# Designing a nanobody against citrate lyase holo-[acyl-carrier protein] synthase

The target is bacterial citrate lyase holo-[acyl-carrier protein] synthase: MNGINVTITDMMNCRDRRVSIQNELISKYDKPVLSFCMNIPGPVKTNELIRKAFDSGKAELLKALSAHNITILHTEEFHEPSGDELIMALDAPAEDIKTLATEIEESHPLGRLFDMDVIGTDGMKLSRGTYRKCIICGCQAQECARSRKHSVEELQAKIEELLNQFSI

The starting binder is a nanobody, numbered sequentially along its chain: EVQLVESGGGVVQPGGSLRLSCAASGFTLEYSMSSWVRQAPGKGPEWVSSILDDGSNTLYADSVKGRFTISRDNSKNTLYLQMNSLRPEDTALYYCAKEDAWLRSGEIYSSQGTLVTVSS

Folding the sequences together gives this model.
């Protein structure tokens, strides 16, 4: 996987910034926050192909928000070695936003790589109504993990395959 | 549920050795990076070392390279840090951390930490 290696402390700092922004936006707007990150295993969290996947997920998200007439109150976007991130305060019920995000995660060819969290005005993340699918076999991720069918190397190889196919 | 429990800290003289252990439970996915992190009194967290699940790729901070060795025993689901040639500046709270990149980016599980004191 090509890119800059990050450390766990880089990821801790990234998480702290994300939480700080989420709290500031909830305090300012009293509306739900959507936080979009990429699920990339290993020390490389972004590269040219991963960024293209992120941009595709962002485009689908913006399209869905526009189609549902959801007003974007604030946007923050970061592109650093720790990964690609989008954080938005949105003028809609948190459950409606989570439904849209889950539909994108389920339907997009790279959707399993998307992590689109919705934080309610109480500061709590909303849970999914459906189980996540395994990126390798397509069955329930929980059952696939329980059977220990896939290594880190298998996951990275599958992700690279999907990213290359998507960019063609 | 992922849980990480560390052990092996203590007081040691300069030049001495300690071996830290971190037992993991609730691991259902084998695609995360496991790390040791330390925090000296009055300072922020400092990354020490990392290992991938297969054990073939190890990374070290420059300050510990050549003195510390990270390893893992997958049959015991346990992460180790062998610390040799210890110096007073190695005094810190040491903890292990794991990133769960399968379910969501940036989810981090960490142990509470074990104190290592290097002093005469």
């Amino acid at each position: 996987m090509n890119g800059i290696n990050v450390t766990i402390t880089d990821m801790m700092n990234c998480r702290d910034r994300r939480v700080s922004i989420q709290n500031e936006l909830i305090s300012k707007y009293d509306k739900p926050v959507l936080s979009f990150c990429m699920n990339i295993p290993g020390p490389v969290k972004t590269n040219e192909l991963i960024r293209k996947a992120f941009d595709s997920g962002k485009a689908e998200l913006l399209k869905a928000l526009s189609a549902h007439n959801i007003t974007i109150l604030h946007t923050e976007e970061f592109h650093e070695p720790s990964g690609d991130e989008l954080i938005m305060a949105l003028d809609a019920p948190a459950e409606d936003i989570k439904t849209l995000a889950t539909e994108i995660e389920e339907s997009h060819p790279l959707g399993r790589l998307f992590d689109m969290d919705v934080i309610g005005t109480d500061g709590m993340k909303l849970s999914r109504g459906t189980y996540r699918k395994c990126i390798i076999c397509g069955c329930q991720a929980q059952e696939c993990a329980r059977s220990r069918k896939h290594s880190v190397e298998e996951l990275q190889a599958k992700i690279e395959e999907l990213l290359n196919q998507f960019s063609i | 549920e992922v849980q990480l429990v560390e052990s092996g800290g203590g007081v040691v003289q300069p030049g001495g050795s300690l071996r830290l252990s971190c037992a993991a439970s609730g691991f259902t996915l084998e695609y995360s990076m496991s790390s040791w992190v330390r925090q000296a009194p009055g300072k922020g967290p400092e990354w020490v070392s990392s290992i991938l699940d297969d054990g073939s790729n190890t990374l070290y901070a420059d300050s510990v390279k050549g003195r510390f060795t990270i390893s893992r025993d997958n049959s015991k689901n346990t992460l180790y840090l062998q610390m040799n040639s210890l110096r007073p500046e190695d005094t810190a709270l040491y903890y292990c951390a794991k990133e769960d990149a399968w379910l969501r980016s940036g989810e981090i599980y960490s142990s509470q930490g074990t104190l290592v004191t290097v002093s005469s």

All structures and outcomes here are computed predictions rather than experimental measurements.

## Round 1

Say we swap the binder's methionine 33 to leucine, serine 34 to asparagine and threonine 58 to proline. Gain, loss, or no real change in predicted binding?

A large loss, so the starting design remains our reference, the best so far. Met33 rests against the target's Pro43, while the other two have no steady contact. The variant cannot be placed reliably, and no single swap can be blamed.

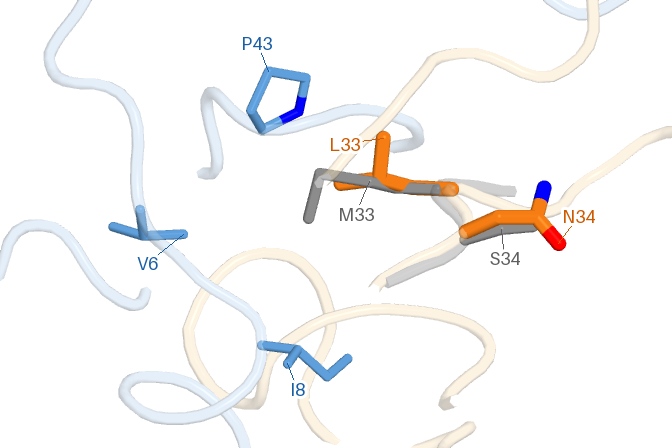
Methionine 33 to leucine and serine 34 to asparagine on the earlier pose, with old side chains gray, new ones orange, and target Val6, Ile8 and Pro43 blue. Dashes in these pictures mark polar contacts in a single prediction; the description keeps to bonds found in a majority of the models.

## Round 2

With tryptophan 102 to isoleucine and serine 105 to tyrosine, is the binder predicted to bind more tightly than the reference?

No, it is essentially unchanged, and neither swap is kept. Ile102 holds the target's Ala141 and Leu155, trading Cys134 and Ile135 for Ala145. Tyr105 lies along target residues Asn39 to Pro41 but gives up hydrogen bonds to Met38 and Asp115. Gains and losses may cancel.

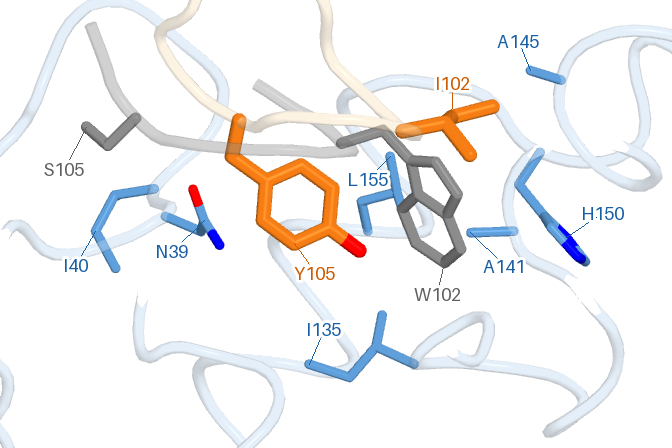
Tryptophan 102 to isoleucine and serine 105 to tyrosine on the new pose, near target Asn39, Ala141 and Leu155.

## Round 3

Does swapping glutamate 30 to phenylalanine and asparagine 57 to glutamine help or hurt predicted binding?

It helps, and both swaps enter the reference. Neither old residue had a steady contact. Phe30 now leans on the target's Arg148, a favorable partner for an aromatic ring, while Gln57 grazes Asn5 and Pro43. The binder's Asp54 also gains a hydrogen bond to the backbone of target Val152.

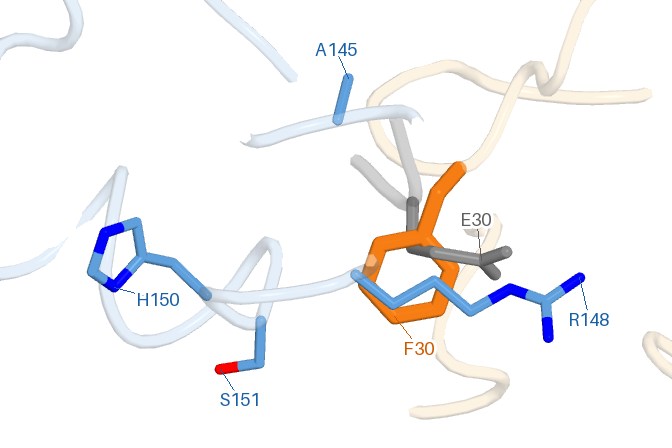
Glutamate 30 to phenylalanine, near target Ala145 and Arg148.

## Round 4

Say we swap methionine 33 to valine. Is the prediction a gain, a loss, or no real change?

A large loss, and the reference stands. Met33 contacts the target's Pro43, and with valine no dependable pose emerges. This loop may need a long, flexible side chain, which would also fit the leucine result in round 1.

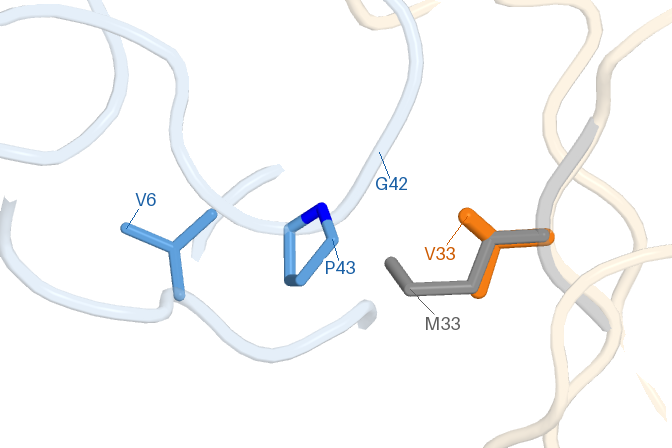
Methionine 33 to valine on the earlier pose, near target Gly42 and Pro43.

## Round 5

Is tighter binding expected from glutamate 99 to methionine with alanine 101 to glutamine?

No, predicted binding is far weaker, and both are dropped. Glu99 forms a salt bridge with the target's Lys45 and touches Ile8, while Ala101 only skims Asn39, Ile40 and Lys45. The variant finds no convincing placement, perhaps through lost charge pairing, added bulk, or both.

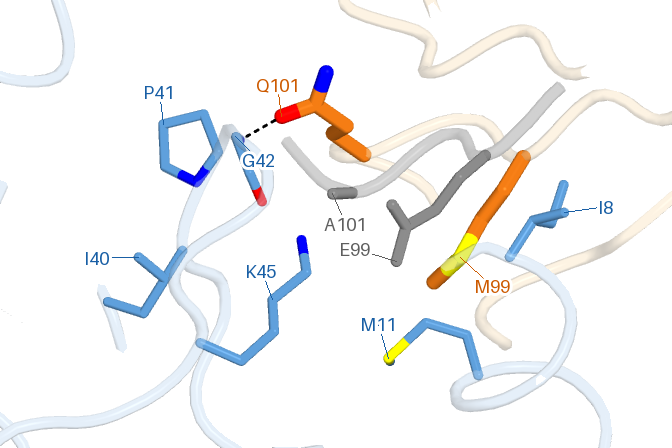
Glutamate 99 to methionine and alanine 101 to glutamine, near target Ile8, Ile40 and Lys45.

## Round 6

Do tyrosine 31 to phenylalanine, leucine 103 to glycine and serine 105 to asparagine help or hurt modelled binding?

They help, giving a new reference. Yet all three positions shed target contacts: 31 its hydrogen bonds to Cys144 and His150, 103 its packing against Ala141 and Gln142, and 105 its hydrogen bond to Asp115. The benefit may be indirect, since the binder's Arg104 gains a salt bridge with target Asp117 and contact with Asp115.

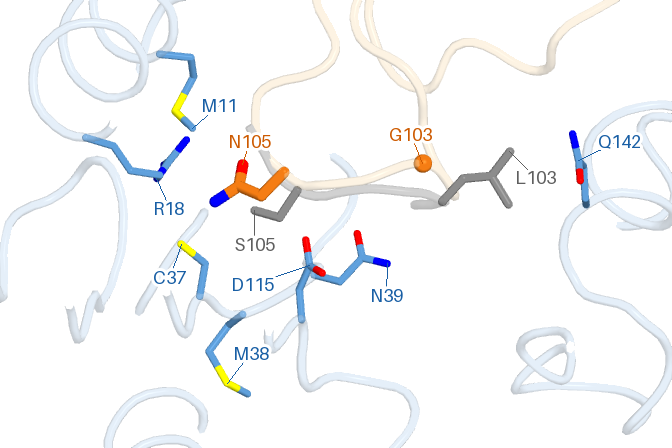
Leucine 103 to glycine and serine 105 to asparagine, near target Asn39, Asp115 and Gln142.

## Round 7

Say we swap glycine 106 to glutamate. Gain, loss, or no real change in computed binding?

A large loss, so glycine stays. Gly106 brushes the target's Arg15 and Arg18, which might seem to invite an acid, but the variant has no reliable pose. The site probably lacks room, or the loop needs glycine's flexibility.

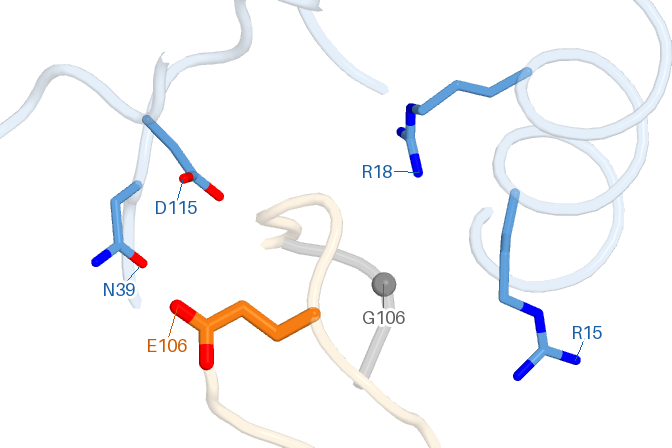
Glycine 106 to glutamate on the earlier pose, near target Arg15 and Arg18.

## Round 8

Do phenylalanine 30 to leucine and glutamate 99 to isoleucine tighten predicted binding?

No, it is much weaker, and neither is kept. Leu30 retains the target's Ala145 but exchanges Arg148 and Val152 for Ser151. Ile99 meets target Ile8 and Met11 instead of pairing with Lys45, and the binder shifts. As in round 5, that salt bridge may be a missing anchor.

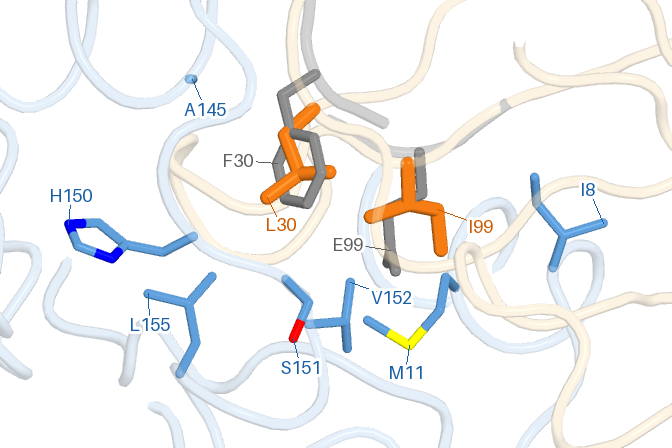
Phenylalanine 30 to leucine and glutamate 99 to isoleucine, near target Ile8, Met11 and Ala145.

## Round 9

Do leucine 29 to isoleucine, leucine 52 to histidine and isoleucine 108 to proline help or hurt?

They hurt predicted binding badly, and the reference holds. Leu29 and Leu52 touch the target only lightly, whereas Ile108 sits against its helix at Ile8, Met11 and Met12. Proline could disrupt that packing and explain the lack of a settled pose, though its effect is not isolated.

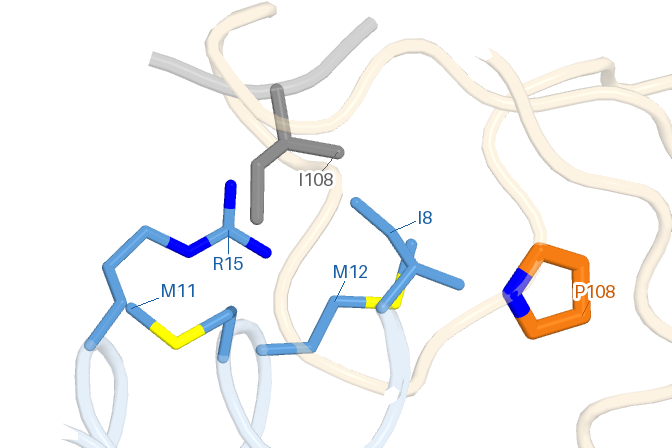
Isoleucine 108 to proline on the earlier pose, near target Ile8, Met11 and Met12.

## Round 10

Say we swap phenylalanine 30 to glutamate, the starting residue. Gain, loss, or no real change?

A predicted loss, so the swap is dropped. Glu30 keeps the target's Ala145 but loses Arg148 and Val152, and forms no salt bridge. An unpaired charge may be costly beside this small nonpolar residue.

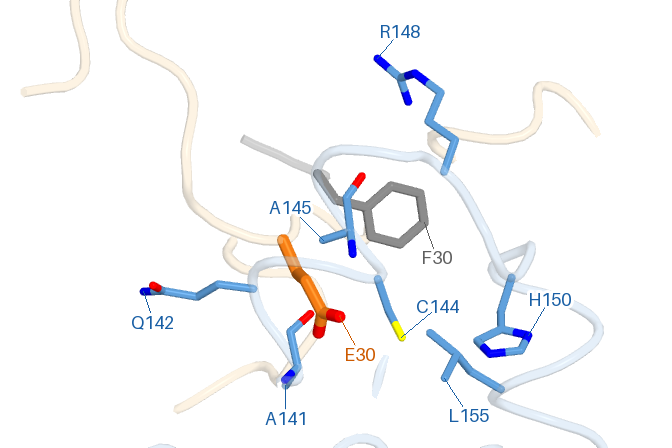
Phenylalanine 30 to glutamate, near target Ala145 and Arg148.

## Round 11

Is a variant with phenylalanine 30 to serine and glycine 106 to glutamate expected to bind more tightly?

No, it is predicted to be far weaker and is discarded. It removes the ring that meets the target's Ala145, Arg148 and Val152, and its placement is uncertain. Glu106 did similar damage alone in round 7, so this says little about serine.

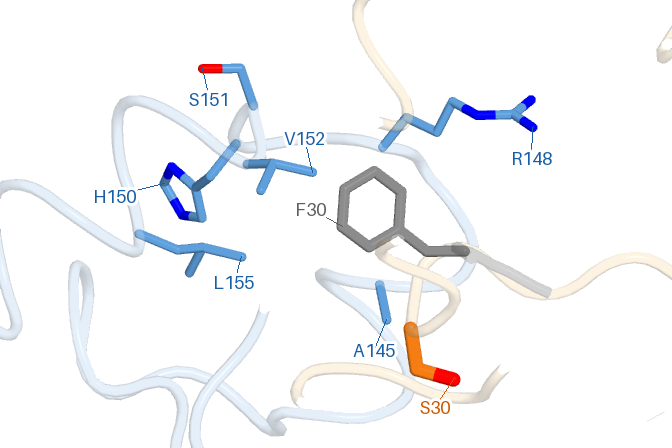
Phenylalanine 30 to serine on the earlier pose, near target Ala145, Arg148 and Val152.

## Round 12

Do phenylalanine 30 to glycine and tryptophan 102 to serine help or hurt computed binding?

They help, and both join the reference. Phe30's packing gives way to glancing contact with the target's Ala145 and Arg146. Trp102 lay against target Ala145 and Leu155, while Ser102 just reaches Asn39 to Pro41. These contacts do not explain the gain, but the two rings are evidently dispensable together.

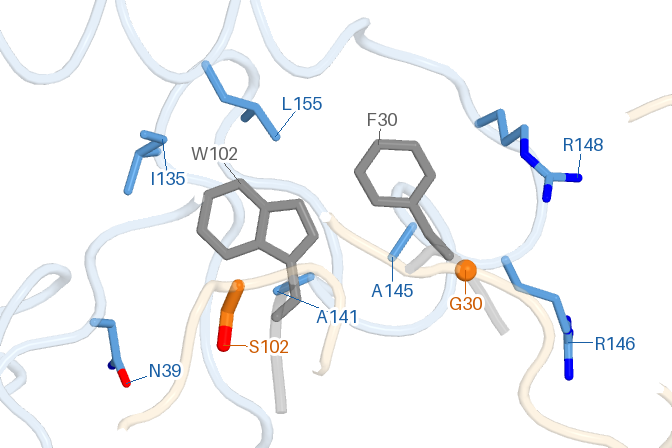
Phenylalanine 30 to glycine and tryptophan 102 to serine, near target Asn39, Ala145 and Leu155.

## Round 13

Say we swap aspartate 54 to valine. Gain, loss, or no real change in predicted binding?

A loss, so aspartate stays. Asp54 hydrogen bonds to the backbone of the target's Val152 and Glu153, while valine only rests against them. Those bonds at the start of a helix seem to outweigh the repulsion from Glu153.

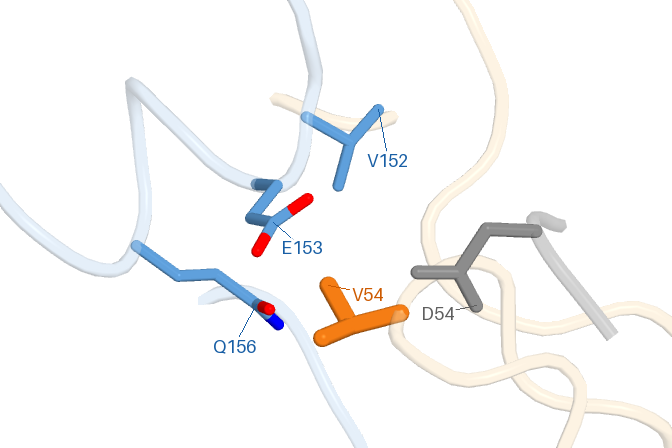
Aspartate 54 to valine on the new pose, near target Val152 and Glu153.

## Round 14

Does isoleucine 108 to leucine give tighter modelled binding than the reference?

No, it is weaker, and isoleucine stays. Both residues contact the target's Ile8, Met11 and Met12, so the partners alone offer no explanation. Isoleucine's branching may simply fit this hydrophobic surface better.

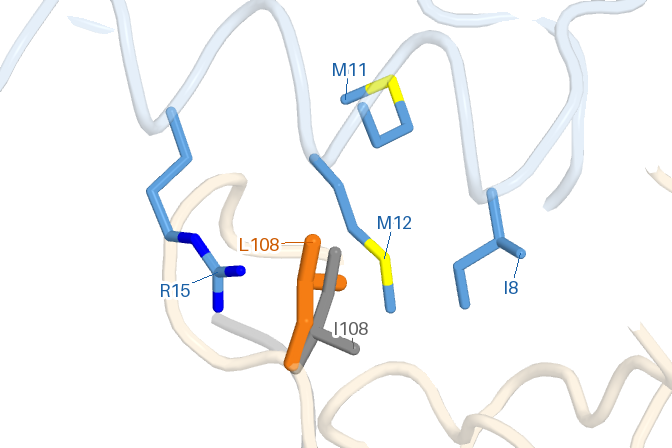
Isoleucine 108 to leucine, near target Ile8, Met11 and Met12.

## Round 15

Does leucine 29 to serine help or hurt?

It helps predicted binding and is carried forward. Leu29's backbone hydrogen bonded to the target's Arg148, whereas Ser29 lies against Gln142. The binder's Asn74 now bonds to target Arg148, its Gly106 backbone bonds to Arg15, and its Ser56 meets Glu153. The smaller residue may let the wider interface settle.

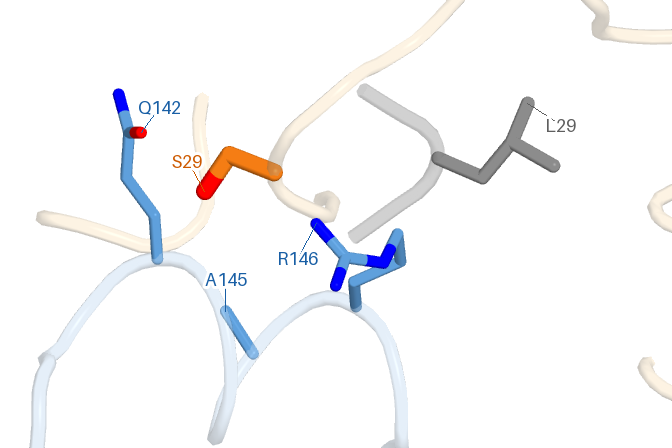
Leucine 29 to serine on the new pose, near target Gln142, Ala145 and Arg146.

## Round 16

Say we swap serine 29 to proline and asparagine 105 to serine. Gain, loss, or no real change?

A large predicted loss, and neither is kept. In the reference, Asn105 hydrogen bonds to the target's Arg18 and Ser82 backbone and touches Cys37; serine turns to Asp115 instead. Pro29 leaves target Gln142 and only grazes Ala145 and Arg146. Either swap could be responsible.

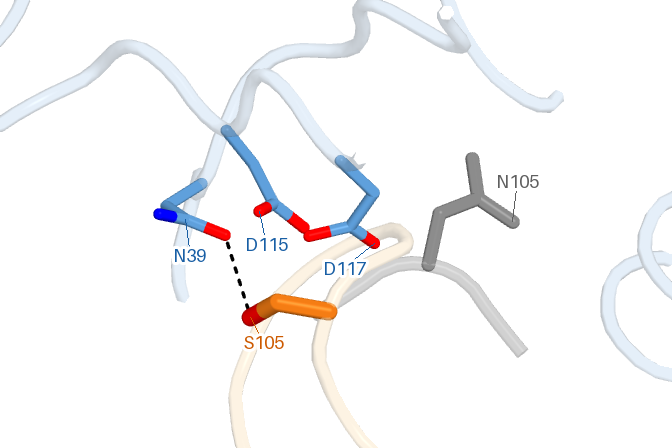
Asparagine 105 to serine on the new pose, near target Asn39, Asp115 and Asp117.

## Round 17

Are glycine 106 to aspartate and isoleucine 108 to methionine predicted to tighten binding?

No, they weaken it greatly, and the reference stands. The binder adopts a different pose, where Asp106 lacks glycine's bond to the target's Arg15 and sits near Asp115 and Asp117, which probably repel it. Met108 meets target Arg15 rather than Ile8, Met11 and Met12.

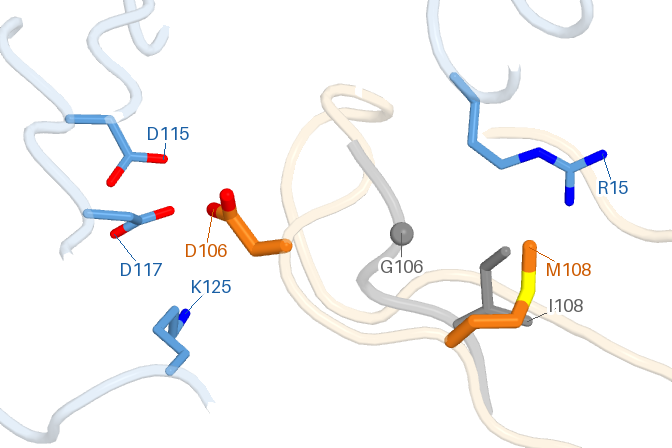
Glycine 106 to aspartate and isoleucine 108 to methionine on the new pose, near target Arg15, Asp115 and Asp117.

## What does this target want from a binder?

The best design combines the swaps from rounds 3, 6, 12 and 15: EVQLVESGGGVVQPGGSLRLSCAASGFTSGFSMSSWVRQAPGKGPEWVSSILDDGSQTLYADSVKGRFTISRDNSKNTLYLQMNSLRPEDTALYYCAKEDASGRNGEIYSSQGTLVTVSS

It is predicted to bind far better than the start, with a confidently modelled interface.

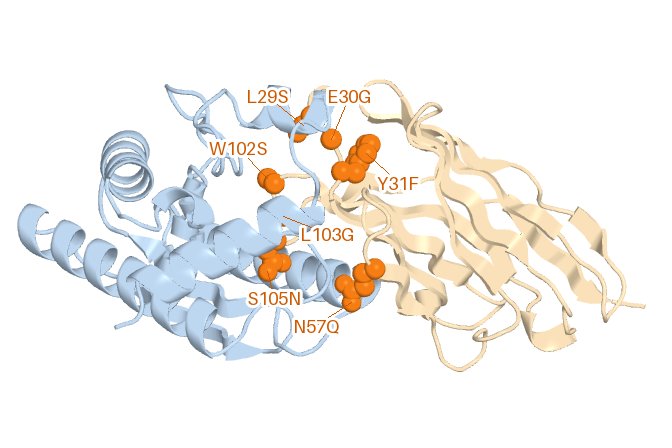
The final complex, with the target pale blue, the binder pale orange and the changed side chains as orange spheres.

The predictions favor hydrophobic cover for the target's helix from Ile8 to Met12, supplied by the binder's Val37 and Ile108, where even leucine does less well than isoleucine. Along the target's loop from Gly42 to Lys45, they favor a flexible methionine at binder position 33 and an acid at 99.

Polar contacts carry much of the rest. The binder's Arg104 pairs with target Asp115 and Asp117, its Asn105 bonds to Arg18 and Ser82, and its Asp54 holds the backbone of Val152 and Glu153. The target's Arg148 is met by binder Asp53, Asn74 and Asn77.

Small residues are favored at binder positions 29, 30, 102 and 103, though only Ser29 was tested alone. The predictions argue against an acid at 30 or 106, a branched residue at 33, and hydrophobic replacements for Asp54 or Glu99, although Glu99 was only changed alongside other swaps.